# Shaping a minibinder for a NifU family protein

The target is a SUF system NifU family Fe-S cluster assembly protein from Chloroflexota, or possibly one domain of it.

Target sequence: MDALYREAILDHYRHPRHKGTLDAADIHYHDSNPFCGDEIAIDLKVEDGKVVDAAFDGRGCAISQATASMLMEEVIGRTLDELKTWDKEYVLEMLGIEIGPVRLKCALLPLKVLKAGVWGLDEWPE

Starting binder: SLEELILEIMEMLVEDGEFDEQGKRNFLDLVLLYYEDVTLEEAKRATRKVAEEHPDDPEIRAYAEKAIAYLERLMREQQ

Predicted starting complex, target first:
Amino acid sequence: MDALYREAILDHYRHPRHKGTLDAADIHYHDSNPFCGDEIAIDLKVEDGKVVDAAFDGRGCAISQATASMLMEEVIGRTLDELKTWDKEYVLEMLGIEIGPVRLKCALLPLKVLKAGVWGLDEWPE
Amino acid sequence: SLEELILEIMEMLVEDGEFDEQGKRNFLDLVLLYYEDVTLEEAKRATRKVAEEHPDDPEIRAYAEKAIAYLERLMREQQ
């Protein structure tokens, strides 16, 4: 099982989904991890409280980039109410491998950016 | 094995053209993804062994030298 999750992470790192920007995005937000300098920007298009398109851009470690790529696939078709419930456990389950404390913020940065962009939150996901 | 993983990662990073500081950071991040408890010294020794086992692959040898230098720099910064 771990081999399948690791293969998916490598695939998203090498072939990121939805990397770039959206024309006329409803939400655009970027943030950085001041400790290592990782940067993630997220664009969302929202219609009737539902995400209809998403993109990410930025630079960073392999974990943050792969997580952002996976997250973009996950948000499309979801309501903002559903996204609000997403937490640290959601991200870790999506990655499917154990993430140690050194890499935890790399894994959480894309969700932090997403929530900051939609609701103005500035806390790391719990 | 750690050496087999390191070869695969270096082949991928060479193919993708990731030779700068971010590429070397990604190298270490990917090694730690699979071997979370590996030390910088263990990663360096394994990287050197991979380079020694591929004497006819100049791109792998060149990448390994840069990765080793990066790891040595990190080890000095931890002092």
């Amino acid at each position: 099982m771990d081999a399948l999750y690791r293969e998916a992470i490598l695939d998203h790192y090498r072939h990121p989904r939805h990397k770039g920007t959206l024309d006329a995005a409803d939400i655009h937000y970027h943030d950085s991890n001041p400790f290592c300098g990782d940067e993630i920007a997220i664009d969302l298009k929202v219609e009737d409280g539902k995400v209809v398109d998403a993109a990410f851009d930025g630079r960073g470690c392999a974990i943050s980039q792969a997580t952002a790529s996976m997250l973009m696939e996950e948000v499309i078709g979801r309501t903002l109410d559903e996204l609000k419930t997403w937490d640290k456990e959601y991200v870790l389950e999506m990655l499917g491998i154990e993430i140690g404390p050194v890499r935890l913020k790399c894994a959480l940065l894309p969700l932090k950016v997403l929530k900051a962009g939609v609701w103005g939150l500035d806390e790391w996901p719990e | 094995s750690l050496e087999e993983l390191i070869l695969e990662i270096m082949e991928m990073l060479v193919e993708d053209g990731e030779f700068d500081e971010q590429g070397k950071r990604n190298f270490l991040d990917l090694v730690l993804l699979y071997y979370e408890d590996v030390t910088l010294e263990e990663a360096k020794r394994a990287t050197r062994k991979v380079a020694e086992e591929h004497p006819d692959d100049p791109e792998i040898r060149a990448y390994a030298e840069k990765a080793i230098a990066y790891l040595e720099r990190l080890m000095r910064e931890q002092q």

Every structure here is computed, and every binding outcome is inferred from those structures rather than measured.

## The binder's first and second helices

Trial 1. Would the p.Glu15Ile + p.Leu32Phe variant be a stronger or a weaker candidate than the starting binder?

Prediction: Weaker, it seems. Helix 1 trades a charge for a hydrophobic side chain, and helix 2 gains an aromatic ring. Neither design docks reliably, so contacts cannot explain the difference. The start remains the working design.

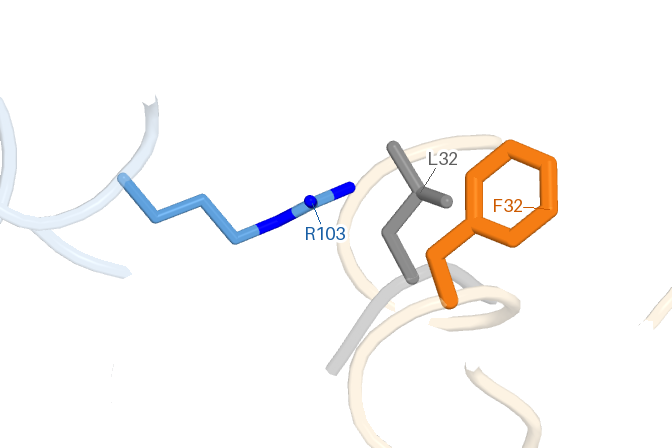
Binder mutation p.Leu32Phe is shown with target Arg103, with the old side chain gray, the new one orange and target residues blue. Dashes in these pictures mark polar contacts in a single prediction; the discussion ignores those that don't recur across predictions.

Trial 2. After p.Asn26Asp + p.Leu30Tyr, does the binder hold the target more or less avidly?

Prediction: Less avidly, it seems. Adding an acid and a phenol ring to helix 2 leaves the pose uncertain, and both mutations are dropped.

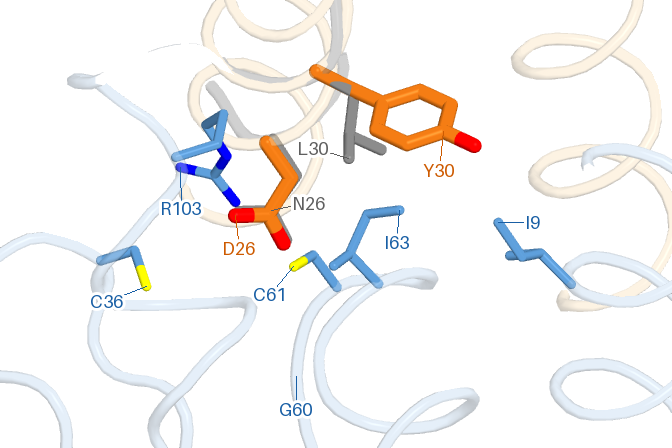
The old binder is overlaid on the p.Asn26Asp + p.Leu30Tyr pose, with target Ile9, Gly60, Cys61 and Ile63.

Trial 3. Where does p.Asp29Glu stand relative to the working design?

Prediction: Behind it. The helix 2 acid grows by one carbon, but there is still no trustworthy pose to interpret.

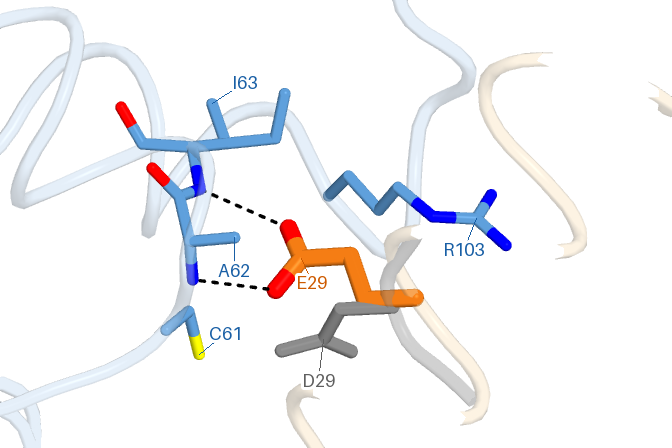
Mutation p.Asp29Glu is shown with target Cys61, Ala62, Ile63 and Arg103.

Trial 4. Would swapping the working design for p.Met12Ile + p.Asp16Lys improve our hit?

Prediction: Yes, a large improvement, and a well-defined pose emerges. On binder helix 1, Ile12 rests against target Leu10, Tyr13 and Arg14. Lys16 lies against target Tyr13 and hydrogen-bonds to its backbone. A branched hydrophobe plausibly suits this patch, and lysine can donate to a backbone carbonyl where aspartate cannot. Their contributions are inseparable, and both enter the working design.

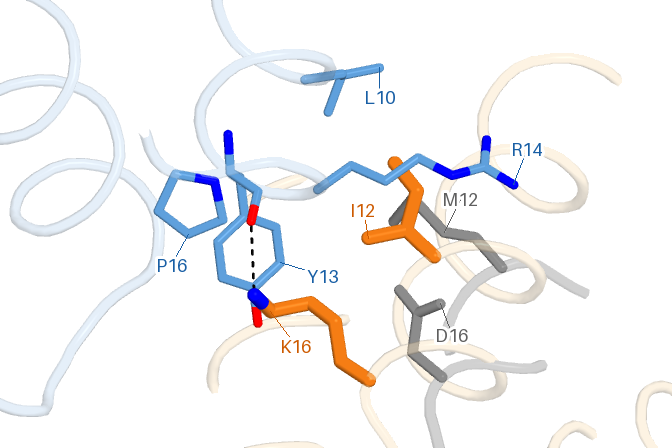
Mutations p.Met12Ile + p.Asp16Lys are shown with target Leu10, Tyr13, Arg14 and Pro16.

Trial 5. Is p.Glu15Ser + p.Leu32Ile a poorer binder than the working design?

Prediction: Yes, far poorer. Binder Glu15 packs against target Arg14 and forms a salt bridge with it, whereas Ser15 keeps no stable contact. Binder residue 32 only grazes target Arg103 either way. The lost charge pair is a plausible cause, though untested alone.

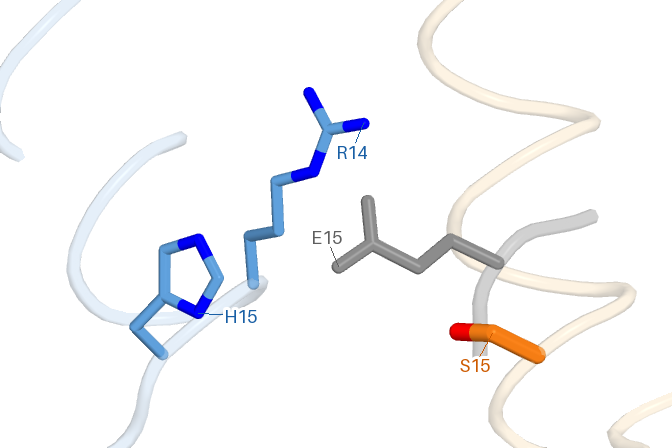
Mutation p.Glu15Ser is shown with target Arg14 and His15.

Trial 6. Suppose p.Tyr34Phe were introduced. What would happen to binding?

Prediction: It would likely improve. On binder helix 2, Tyr34 hydrogen-bonds to the backbone of target Arg6 and packs against Arg6, Leu10 and Ile97. Phe34 gives up that bond, keeps the packing and adds target Ile9. This largely nonpolar site apparently prefers a ring without a hydroxyl. Phe34 joins the working design.

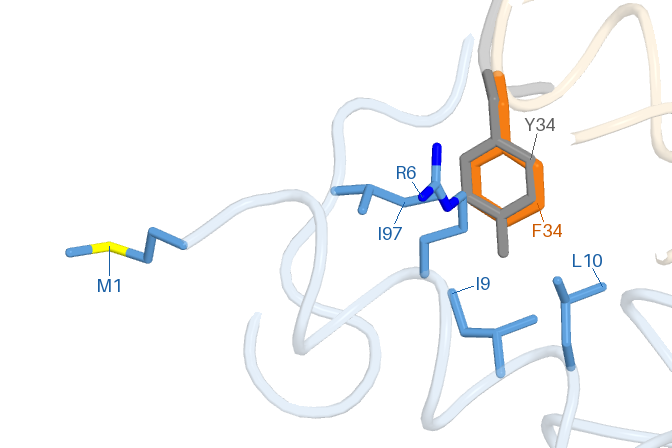
Mutation p.Tyr34Phe is shown with target Arg6, Ile9, Leu10 and Ile97.

## The edge near target Tyr13

Trial 7. Would p.Lys16Thr + p.Glu36Lys make a stronger or a weaker candidate?

Prediction: Weaker, it seems. Binder Thr16 loses lysine's hold on target Tyr13 and only brushes Arg14, against which binder Glu15 stops packing. In a binder loop, residue 36 goes from skimming target Gly100 to a salt bridge with target Glu98. That gain apparently cannot offset the losses along helix 1.

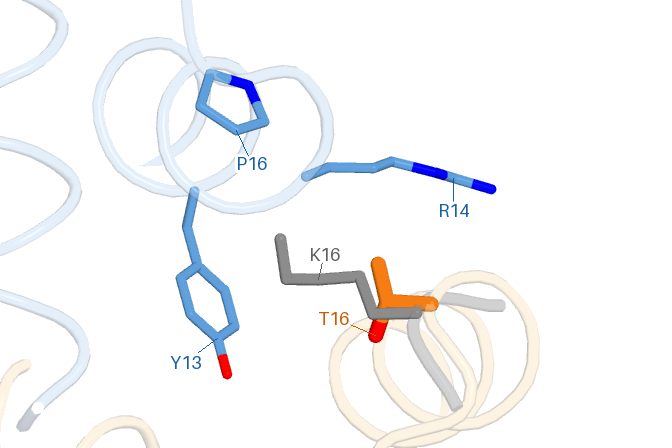
Mutation p.Lys16Thr is shown with target Tyr13, Arg14 and Pro16.

Trial 8. After p.Leu13His + p.Arg61Val, is the target bound more or less avidly?

Prediction: Apparently neither. Binder His13 keeps leucine's packing on target Tyr13 and adds a hydrogen bond to it. However, binder Glu18 and Asn26 lose their bonds to that tyrosine, and Glu15 loses its packing on target Arg14, so the changes may cancel. Binder residue 61, on helix 4, has no lasting contact in either form. Neither mutation is kept.

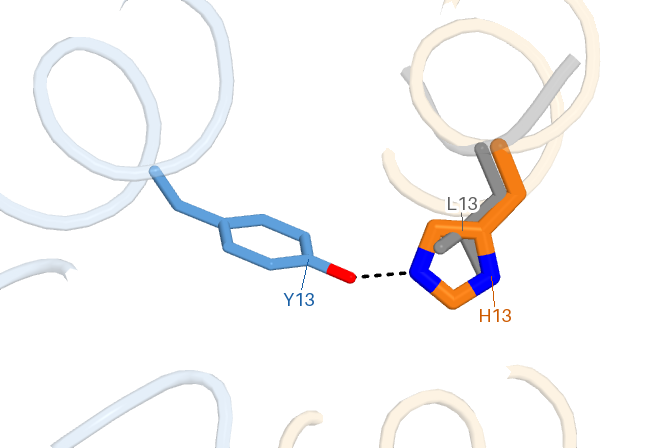
Binder mutation p.Leu13His is shown with target Tyr13.

Trial 9. Where does p.Leu5Ala + p.Lys16Glu stand against the working design?

Prediction: Far behind, with no dependable pose. Binder Leu5 has only glancing contact with target Arg6 and Leu10, while Lys16 bonds to the backbone of target Tyr13. Glutamate cannot donate that bond, making it the likelier culprit, although Ala5 may contribute.

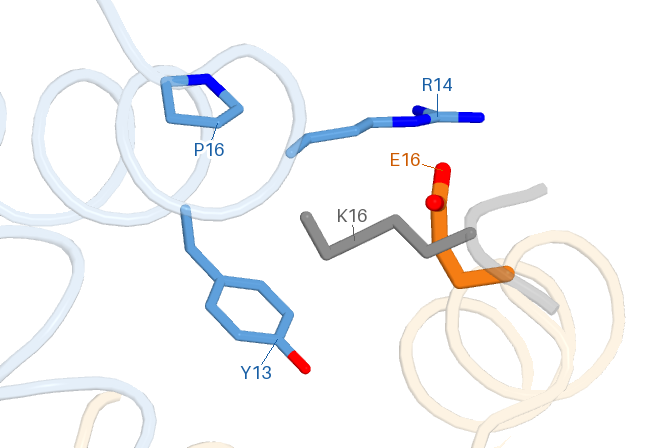
Mutation p.Lys16Glu is shown with target Tyr13, Arg14 and Pro16.

## Target Gly60 to Ile63 and the wider interface

Trial 10. Would adopting p.Asn26Trp + p.Leu32Thr improve our hit?

Prediction: No, a large setback. On binder helix 2, Asn26 hydrogen-bonds to target Tyr13 and the backbone of Gly60 and Ala62, and packs on Cys61 and Ala62. Trp26 touches only Gly60 and Cys61, retaining the Gly60 bond. Binder Glu18 and Gln22 lose hydrogen bonds too. Thr32 gains one to target Arg103, but the bulky indole probably disrupts more than this repays.

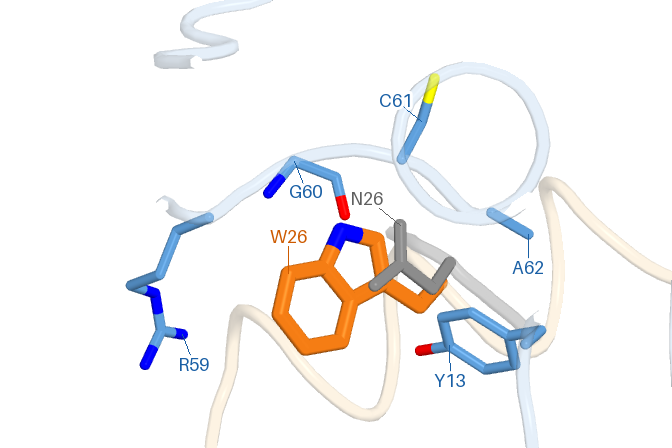
Mutation p.Asn26Trp is shown with target Tyr13, Gly60, Cys61 and Ala62.

Trial 11. Is p.Leu5Lys + p.Asp29Glu a poorer binder than the working design?

Prediction: No, a better one. Binder Lys5 replaces a marginal contact with a salt bridge to target Glu7. Binder residue 29 trades its salt bridge with target Arg103 for packing and backbone hydrogen bonds at Ala62 and Ile63, perhaps through its longer reach. Binder Leu33 also settles against target Arg6 and Ile9, while Glu8, Glu15 and Gln22 give up some contact.

Since p.Asp29Glu alone fares worse in trial 3, any benefit may depend on the accompanying mutations. Both changes enter the working design.

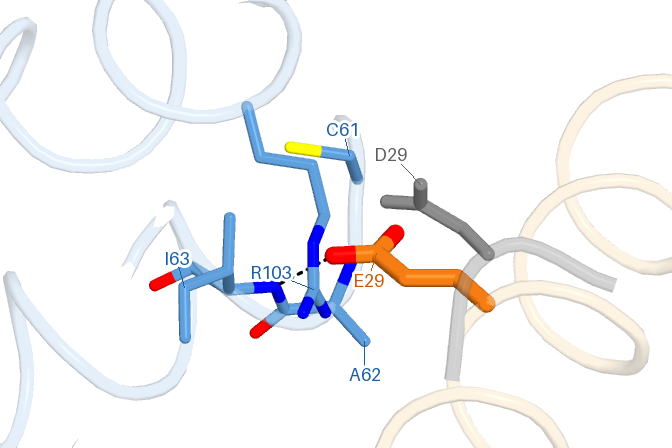
Mutation p.Asp29Glu is shown with target Cys61, Ala62, Ile63 and Arg103.

Trial 12. Suppose p.Gln22Met were introduced. How would binding respond?

Prediction: Probably little change. On helix 2, methionine extends glutamine's packing on target Gly60 to Gly37 and Arg59, and binder Arg25 bonds to the backbone of target Cys36. Binder Asn26 loses its bond to target Tyr13, possibly offsetting these gains. Gln22 stays.

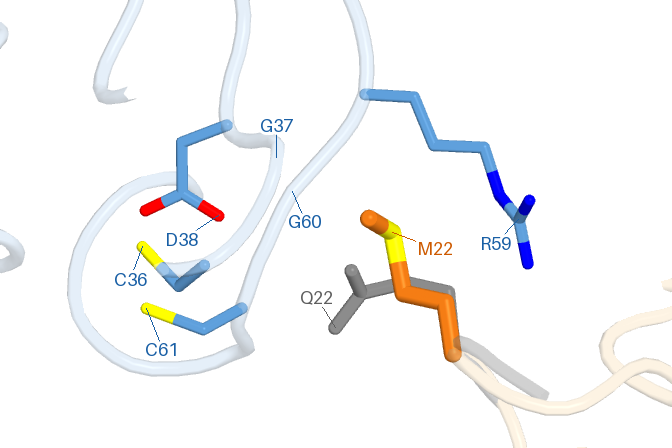
Mutation p.Gln22Met is shown with target Cys36, Gly37, Arg59 and Gly60.

Trial 13. Would p.Glu8Arg + p.Asn26Thr be a stronger or a weaker candidate?

Prediction: Weaker, it seems. On binder helix 1, Arg8 turns a like-charge encounter with target Glu7 into a salt bridge. Yet Thr26 merely leans on target Tyr13, without asparagine's hydrogen bonds, and binder Glu29 stops packing on target Ile63. Those losses probably outweigh the better charge match.

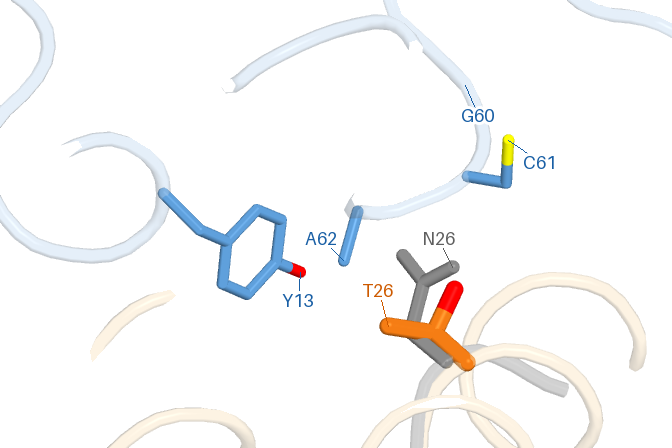
Mutation p.Asn26Thr is shown with target Tyr13, Gly60, Cys61 and Ala62.

Trial 14. After p.Asn26Phe, does the binder hold on more or less avidly?

Prediction: Much less avidly, and the pose becomes uncertain. This mutation isolates binder position 26. A large ring with no polar atoms presumably cannot replace the small amide against the backbone of target Gly60 and Ala62.

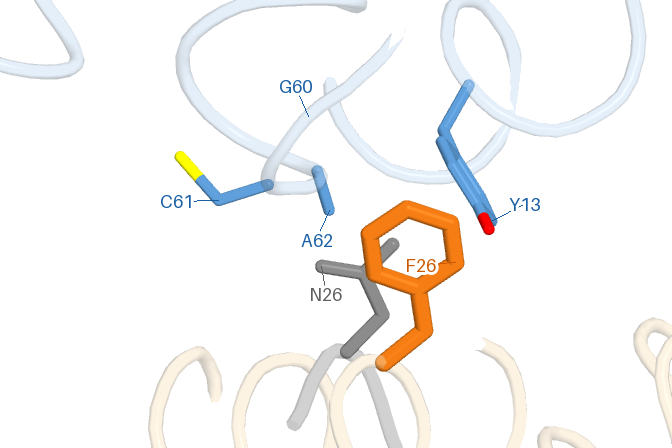
Mutation p.Asn26Phe is shown with target Tyr13, Gly60, Cys61 and Ala62.

Trial 15. Where does p.Asn26Asp + p.Glu29Ile stand relative to the working design?

Prediction: Behind it. Binder Asp26 keeps its packing and the bond to target Ala62 but loses those to Tyr13 and Gly60, plausibly for lack of an amide donor. Binder Ile29 packs on target Ile63 and Arg103 without glutamate's backbone bonds, and Gln22 leaves target Gly60. Either mutation could be responsible.

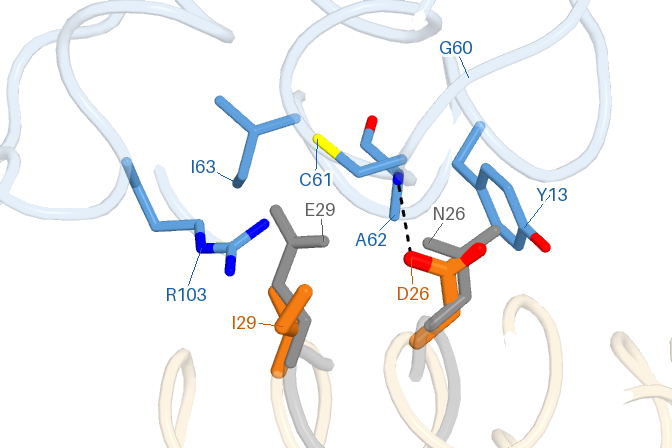
Mutations p.Asn26Asp + p.Glu29Ile are shown with target Tyr13, Gly60, Ala62, Ile63 and Arg103.

Trial 16. Would switching to p.Arg25Gln + p.Leu33Glu improve our hit?

Prediction: No, a large setback. On helix 2, binder residue 25 shifts its faint contact from target Cys36 to Arg103. Glu33 forms a salt bridge with Arg103, abandoning leucine's packing on target Arg6 and Ile9 and its backbone bond to Arg6. Binder Phe34 takes over some of this, but Lys5 loses its salt bridge and Asn26 loses target Ala62. A charge at this hydrophobic position may pull the binder out of place.

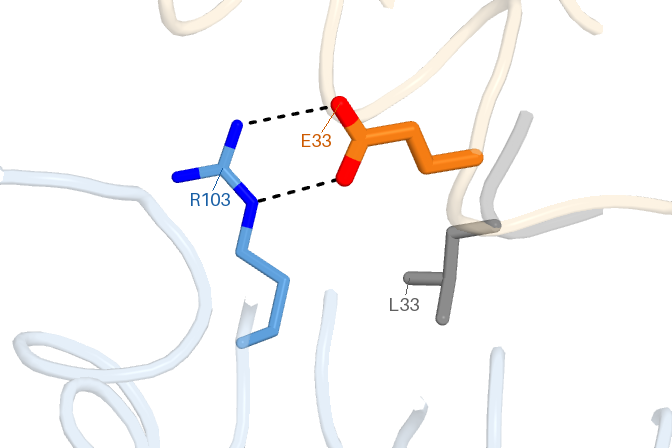
The old binder is overlaid on the new pose at p.Leu33Glu, with target Arg103.

## The whole interface

The best design comes from trial 11 and carries p.Leu5Lys + p.Met12Ile + p.Asp16Lys + p.Asp29Glu + p.Tyr34Phe. It has a confident modelled interface and is predicted to bind far better than the start.

Final binder: SLEEKILEIMEILVEKGEFDEQGKRNFLELVLLFYEDVTLEEAKRATRKVAEEHPDDPEIRAYAEKAIAYLERLMREQQ

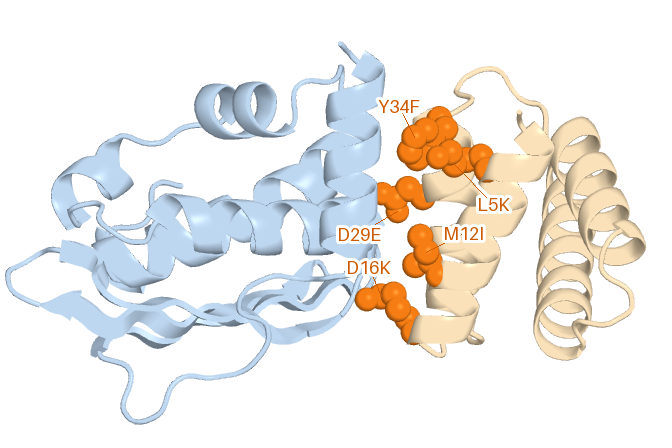
The final complex shows the target in pale blue, the binder in pale orange and the changed side chains as orange spheres.

The predictions favor hydrophobic binder residues Ile12, Leu30, Leu33 and Phe34 across the surface formed by target Arg6, Ile9, Leu10 and Tyr13. Around it, they favor lysine at binder position 16 for the target Tyr13 backbone, Glu15 opposite target Arg14, and Lys5 opposite target Glu7. The target's Gly60 to Ile63 backbone appears to want polar partners: the small amide of binder Asn26 and, in this setting, Glu29. Binder positions 13 and 22 seem more tolerant.

The predictions argue against replacing Asn26, especially with an aromatic ring, and against a hydroxyl on the ring at 34. With less certainty, because the mutations come in pairs, they disfavor acids at 16 or 33 and short side chains at 15 or 16. New salt bridges do not appear to pay when established packing and backbone hydrogen bonds are lost along with them.